# Designing a minibinder against RimI

The target is the bacterial ribosomal protein S18 acetylase RimI.

Target sequence: MFSSIDYKIRRINESDLEEIANLYMLFWNDRMNLPKMKQKLAELSKNSNYIFLCAEKEGEVIGTIQGIICEELYGECVPFLVMENFIVHEDYRARGVGRNLLNELEKIGKENNCSQIIFITETDREETVKFYEKVGFNSESHKGFKKSLK

Starting binder sequence: SPEQEFERLAGELESALNQLADTPNPEIARKAKIIARFLRLVKKKKEEATTDEQISNASAHLESLIAQARSLIAQQ

Computed backbone of the complex, before any changes:
Amino acid sequence: MFSSIDYKIRRINESDLEEIANLYMLFWNDRMNLPKMKQKLAELSKNSNYIFLCAEKEGEVIGTIQGIICEELYGECVPFLVMENFIVHEDYRARGVGRNLLNELEKIGKENNCSQIIFITETDREETVKFYEKVGFNSESHKGFKKSLK
Amino acid sequence: SPEQEFERLAGELESALNQLADTPNPEIARKAKIIARFLRLVKKKKEEATTDEQISNASAHLESLIAQARSLIAQQ
């Protein structure tokens, strides 16, 4: 049985970006451009359709999630939410942090009349698919496709 | 070699963290502990690496952590 930990979920600000970049670099083993990330956050913060959340424990960022509210022209033109960049710090996994980050994003989506959350994830880890199934996603209803434009 | 460069940068970060070990500033001490935790995880990631590119990306992460640690040293 997992013990609870004391943390809070909040919107990110510029001072979080070093720790968020560390999570991105560690999980995806890729390079980050911190000056450009700072500039981009300042620009995107002016647009309420961009949602950047983190989980913070005693001044440490232990997880992060991104959502984008997308308008559309189908049916009643109800917006939907795209999820990206969802990471929980390795030392804090399996303690509900990921579920609570996702729950907060879902709450914001519902408050903005979003009909659904859409995302694509790597399927090479069974525990990743099981996590999403446990939090309410159906792994068999749709197929996601990704194509590089580089 | 990418392996040799990684080890050089890891040593550089360890040296920077040692300069922070006795800081009386509690905020600097807290941030140094966060950086030290990432050093451990980056070493684990490098041990799992199977390509030179993966090792090089881990080294780029060390460079970022070194810059963070040196900024803390300058604040002392």

None of these binders has been made or tested, so every structure and binding effect here is a computed prediction.

## Helix 3 and the target's M25 surface

What does A60Y do to the starting binder?

Prediction: The modelled interaction gets stronger. Alanine at this helix 3 position touches only the target's R31. Tyrosine keeps that contact, packs against M25 and hydrogen-bonds to the backbone of M32, so a large ring with a polar tip seems to suit the site. This candidate becomes the working design.

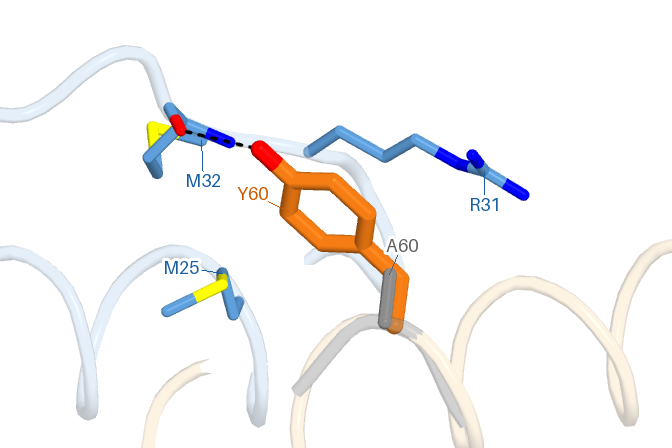
A60Y with target residues M25, R31 and M32; in all close-ups the old side chain is gray, the new one orange and the target blue. Only one of the repeated predictions is pictured each time, with dashes for its possible hydrogen bonds; the description keeps to bonds found in a majority of the models.

How does L65D fare, further along helix 3?

Prediction: The modelled interaction becomes far weaker, and the substitution is dropped. Leucine only grazes the target's N22, yet with aspartate the binder has no reliable placement on the target. So small a contact does not explain this. Leucine may support the binder's own core, where a charge would be costly.

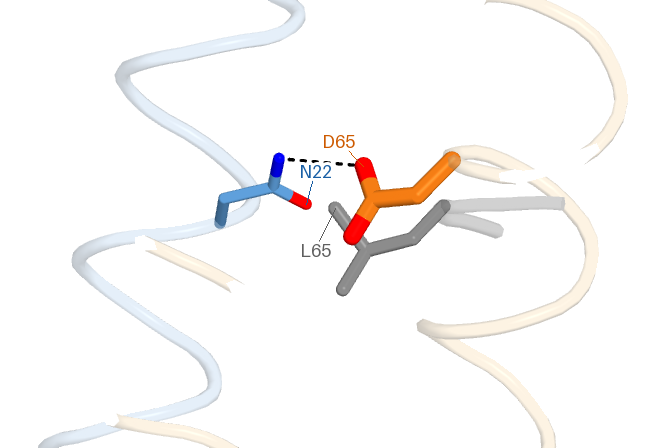
L65D beside the target's N22.

## Helix 2 and the acidic loops

What follows from I34R in helix 2?

Prediction: Modelled strength stays about the same. Isoleucine packs against the target's E60. Arginine does too, while adding a salt bridge to E19 and backbone hydrogen bonds to E58 and G59. However, the binder's R30 loses its hold on G59, so one arginine may simply be displacing another. I34 stays.

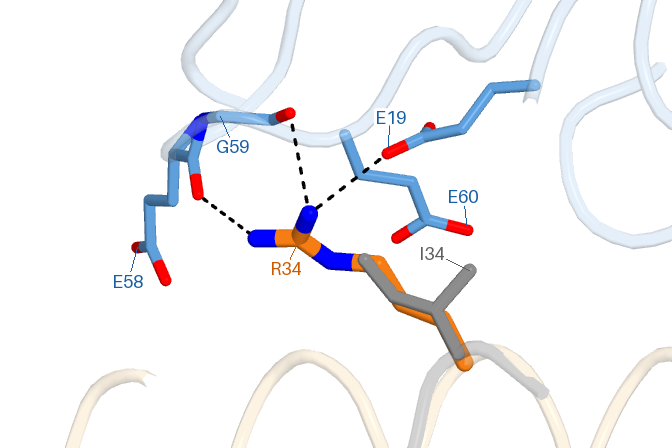
I34R with the target's E19, E58, G59 and E60.

What happens with L41K+K44H, also in helix 2?

Prediction: There is little change in the modelled interaction. Lysine 41 keeps leucine's packing on the target's L26 and forms salt bridges with E90 and D91, while histidine 44 gives up the old lysine's bridge to E90. The positive charge has in effect moved one helical turn. Neither substitution is kept.

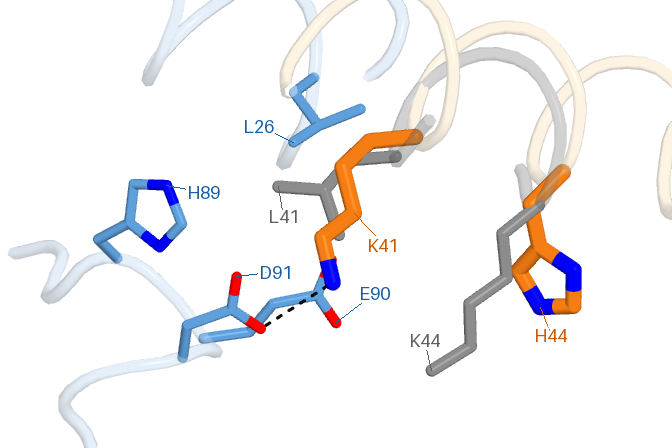
L41K+K44H with the target's L26, H89, E90 and D91.

And L41Y on its own?

Prediction: This weakens the modelled interaction, so leucine remains. Tyrosine still meets the target's L26, extends across H89, E90 and D91, and hydrogen-bonds to D91. These added contacts do not account for the loss, though a bulky, rigid ring may be awkward to fit against this loop.

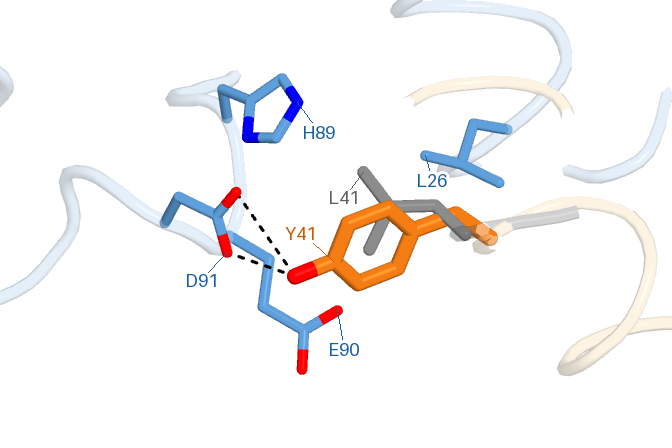
L41Y with the target's L26, H89, E90 and D91.

## The N29 loop and the helix before it

How does the design respond to N57T+S64E in helix 3?

Prediction: The modelled interaction holds roughly level. Threonine 57 still packs on the target's N29 but lacks asparagine's hydrogen bonds to N29 and R31, and the binder's Q54 and S56 lose theirs to that loop too. Glutamate 64 packs against M25, which serine hardly reaches. Small gains and losses may cancel, and the pair is set aside.

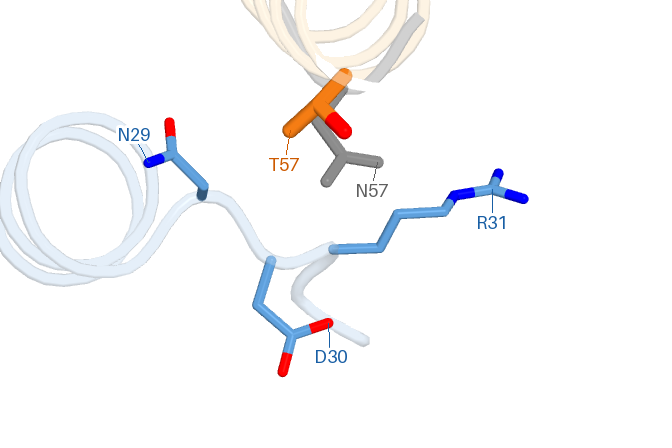
N57T with the target's N29, D30 and R31.

What is the effect of S64F?

Prediction: A stronger modelled interaction results. Where serine only brushes the target's N22 and M25, phenylalanine lies against E18, A21, N22, M25 and L34. Its broad nonpolar ring probably covers helix surface that serine leaves open. S64F joins the working design.

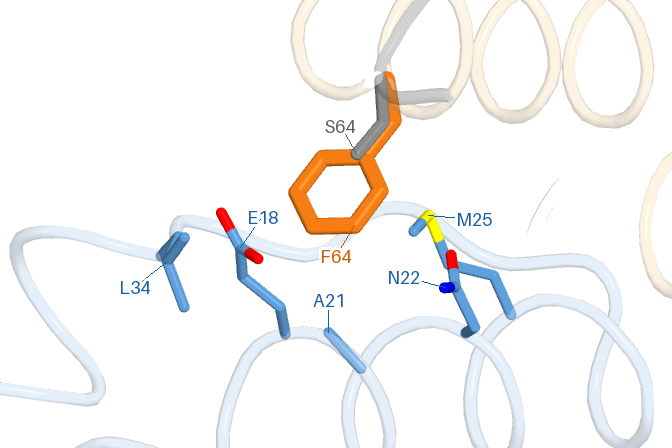
S64F with the target's E18, A21, N22, M25 and L34.

## Contacts across both helices

What comes of R40M+K45G in helix 2?

Prediction: The modelled interaction is essentially unchanged. Arginine 40 has a salt bridge to the target's D91, and lysine 45 packs on L26 and hydrogen-bonds to its backbone. Neither replacement makes a lasting contact, which suggests these polar links contribute little here. The working design keeps R40 and K45.

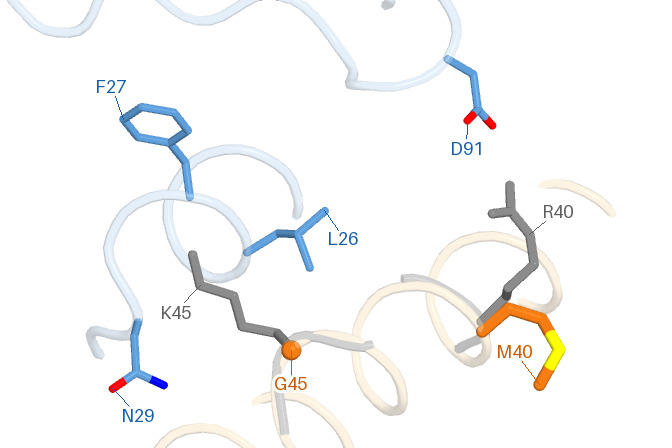
R40M+K45G with the target's L26, F27, N29 and D91.

Where does F38Y+Y60A leave the design?

Prediction: It ends up with about the same modelled strength and is not adopted. In helix 2, tyrosine 38 retains phenylalanine's contacts with the target's N22 and L26 but exchanges L23 for H89. Alanine 60 gives up M25 and M32, keeping only R31. Either the new tyrosine compensates, or the binder's Y60 matters less once F64 covers M25.

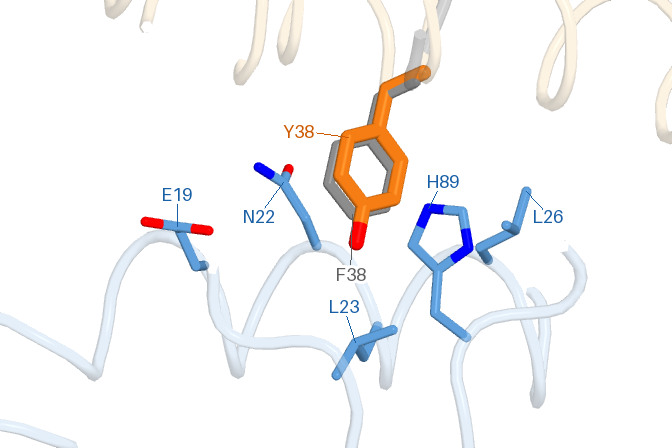
F38Y with the target's E19, N22, L23, L26 and H89.

What about S71R, near the end of helix 3?

Prediction: No clear shift appears in the modelled interaction. Serine makes no consistent target contact, whereas arginine reaches E18 to form a salt bridge. At the edge of the interface, competition from water may leave such a pair worth little. The working design is unchanged.

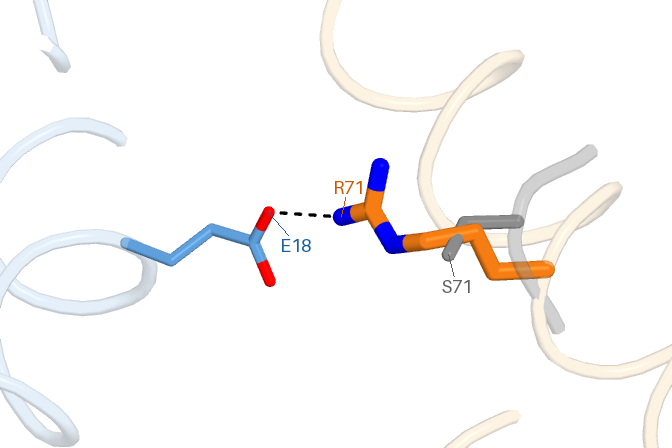
S71R with the target's E18.

How does Y60W+L65K turn out in helix 3?

Prediction: The modelled interaction gets much weaker, and both substitutions are discarded. Tryptophan packs on the target's M25, R31 and M32 but loses tyrosine's backbone hydrogen bond. Lysine 65 hydrogen-bonds to N22, which leucine scarcely touches, while the binder's R30 loses G59 and its F38 loses L23. As with L65D, a charge replacing leucine is suspect, but tryptophan may share the blame.

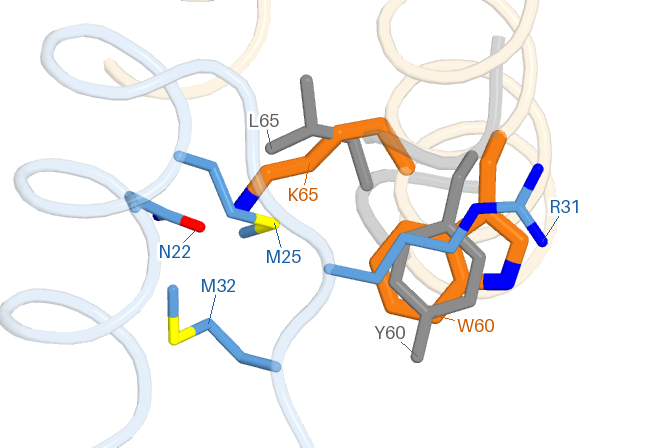
Y60W+L65K with the target's N22, M25, R31 and M32.

## Helix 2 and the H89 region

What does I34R do now that the binder carries F64?

Prediction: Again the modelled interaction hardly moves. Arginine keeps isoleucine's packing on the target's E60, bridges to E19 and bonds to the backbone of E58 and G59. The binder's R30 once more lets go of G59, supporting the idea of an even trade. Isoleucine is retained.

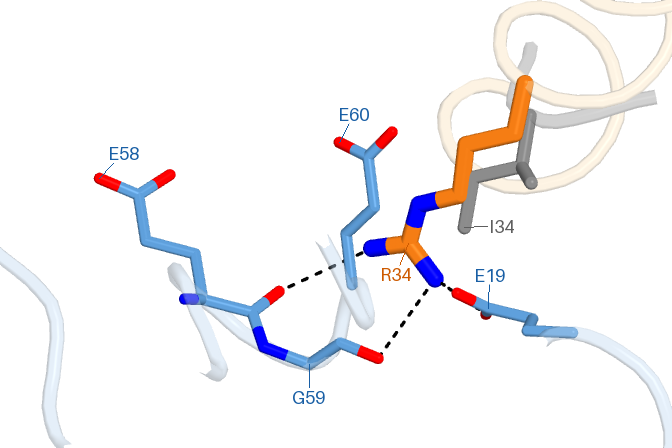
I34R with the target's E19, E58, G59 and E60.

What happens when F38D+Q54E is introduced?

Prediction: The pair strengthens the modelled interaction and is carried forward. Aspartate 38 trades phenylalanine's packing on the target's N22, L23 and L26 for a hydrogen bond to H89, which the binder's R37 now also engages. In helix 3, glutamate 54 keeps glutamine's backbone bond to N29 but no longer packs there. A polar network around H89 may be the benefit, although neither substitution is tested alone.

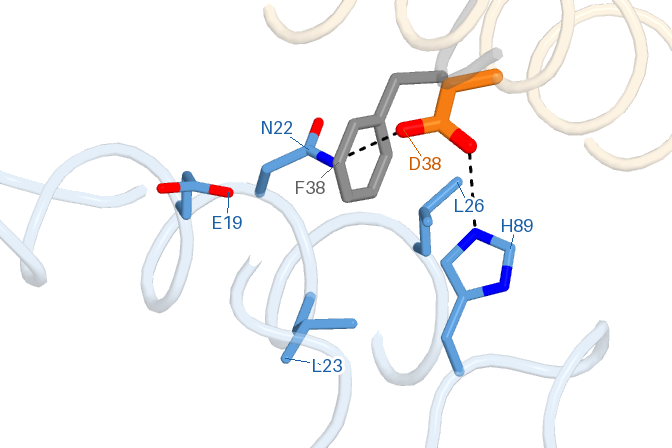
F38D with the target's E19, N22, L23, L26 and H89.

How does the neighbouring substitution R37Q perform?

Prediction: The modelled interaction gets weaker. Arginine forms a salt bridge with the target's E60 and both packs on and hydrogen-bonds to H89. Glutamine, shorter and uncharged, manages only a faint touch on E60. Reach and positive charge both appear useful here, and R37 stays.

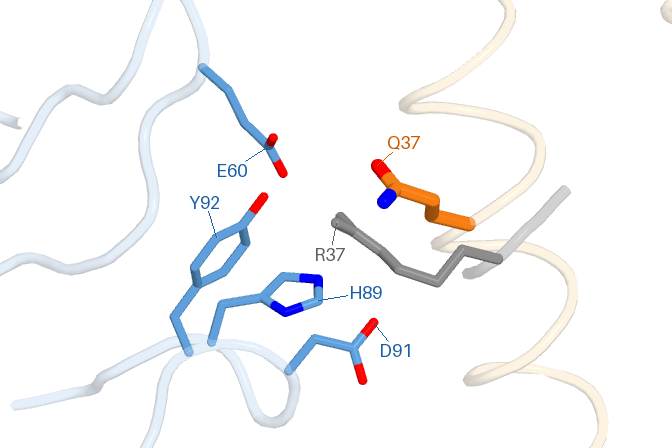
R37Q with the target's E60, H89, D91 and Y92.

## Around the target's L26 and E18

What does L41I+S71R bring?

Prediction: The modelled interaction grows stronger, and both substitutions enter the working design. Isoleucine 41 keeps leucine's contact with the target's L26 and adds E90, while the binder's D38 now packs on L26 too. Arginine 71 bridges to E18, which serine does not reach. S71R alone made little difference on an earlier design, hinting at a role for isoleucine without proving it.

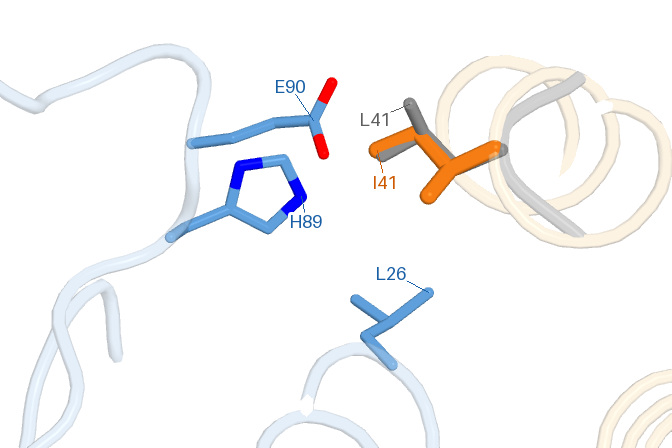
L41I with the target's L26, H89 and E90.

What is the result of Q68N in helix 3?

Prediction: Modelled strength falls, so glutamine is kept. Glutamine packs against the target's E18, whereas asparagine offers the same amide on a chain one carbon shorter and almost loses touch. Length seems to be what matters.

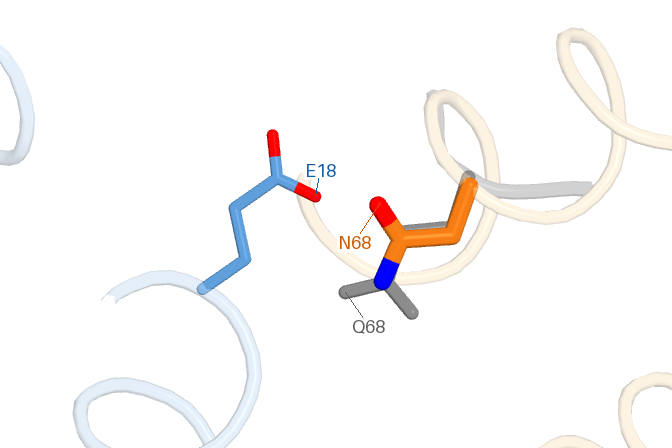
Q68N with the target's E18.

How does D38N+H61F compare with the working design?

Prediction: Its modelled interaction is far weaker, and it is not kept. Asparagine 38 still packs on the target's L26 but lacks aspartate's hydrogen bonds to N22 and H89. In helix 3, phenylalanine 61 packs on N22, M25 and L26 but cannot replace histidine's hydrogen bond to N22. Removing both polar partners of N22 may be the cause, and new salt bridges from the binder's R37 and R40 to D91 do not make up the loss.

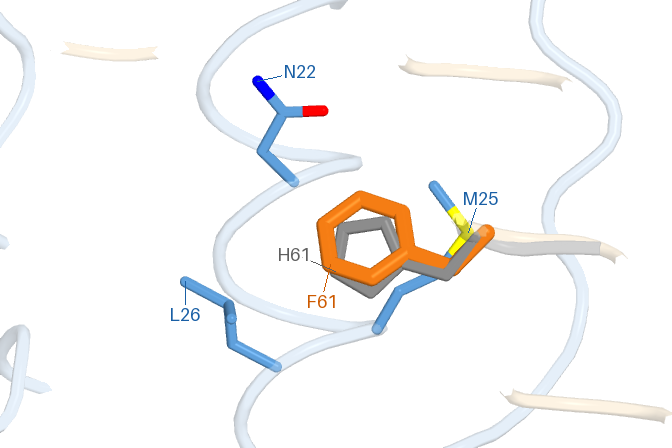
H61F with the target's N22, M25 and L26.

What does I41P+F64M do?

Prediction: The modelled interaction weakens, and the pair is dropped. Proline 41 touches the target's L26 and E90 as isoleucine does, but may distort helix 2, and the binder's D38 loses N22 and L26. Methionine 64 keeps only M25, giving up the ring's contacts with E18, A21 and N22. Either substitution could be responsible.

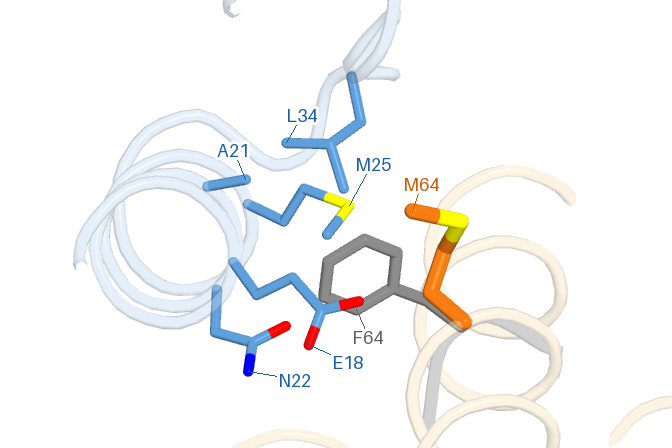
F64M with the target's E18, A21, N22, M25 and L34.

## What RimI wants from a binder

The best design carries F38D+L41I+Q54E+A60Y+S64F+S71R. Its modelled interaction is far stronger than the starting binder's, and its interface is predicted with confidence.

Final binder sequence: SPEQEFERLAGELESALNQLADTPNPEIARKAKIIARDLRIVKKKKEEATTDEEISNASYHLEFLIAQARRLIAQQ

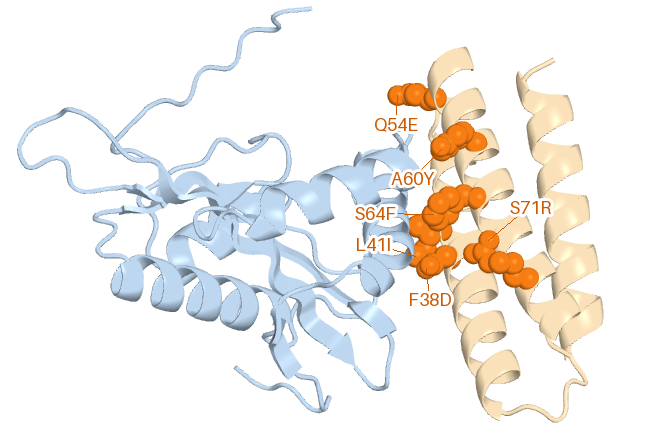
The whole final complex, with the target pale blue, the binder pale orange and side chains that differ from the start as orange spheres.

On helix 3, the predictions favor aromatic cover around the target's M25: phenylalanine at binder position 64 and tyrosine at 60, each a gain when introduced alone. They also favor glutamine at 68, long enough to reach the target's E18, and keeping a hydrogen-bonding histidine at 61 facing N22.

On helix 2, they favor arginine at 37 for the target's E60 and H89. Aspartate at 38, bonding to N22 and H89, and a compact nonpolar isoleucine at 41, against L26, also belong to the best design, though each arrives with a second substitution.

The predictions argue against a charge at binder position 65, tyrosine at 41, shorter amides at 37 or 68, and removing the hydrogen bonds at 38 and 61 together. Proline within helix 2 is also suspect. Extra salt bridges at the rim bring little predicted gain on their own.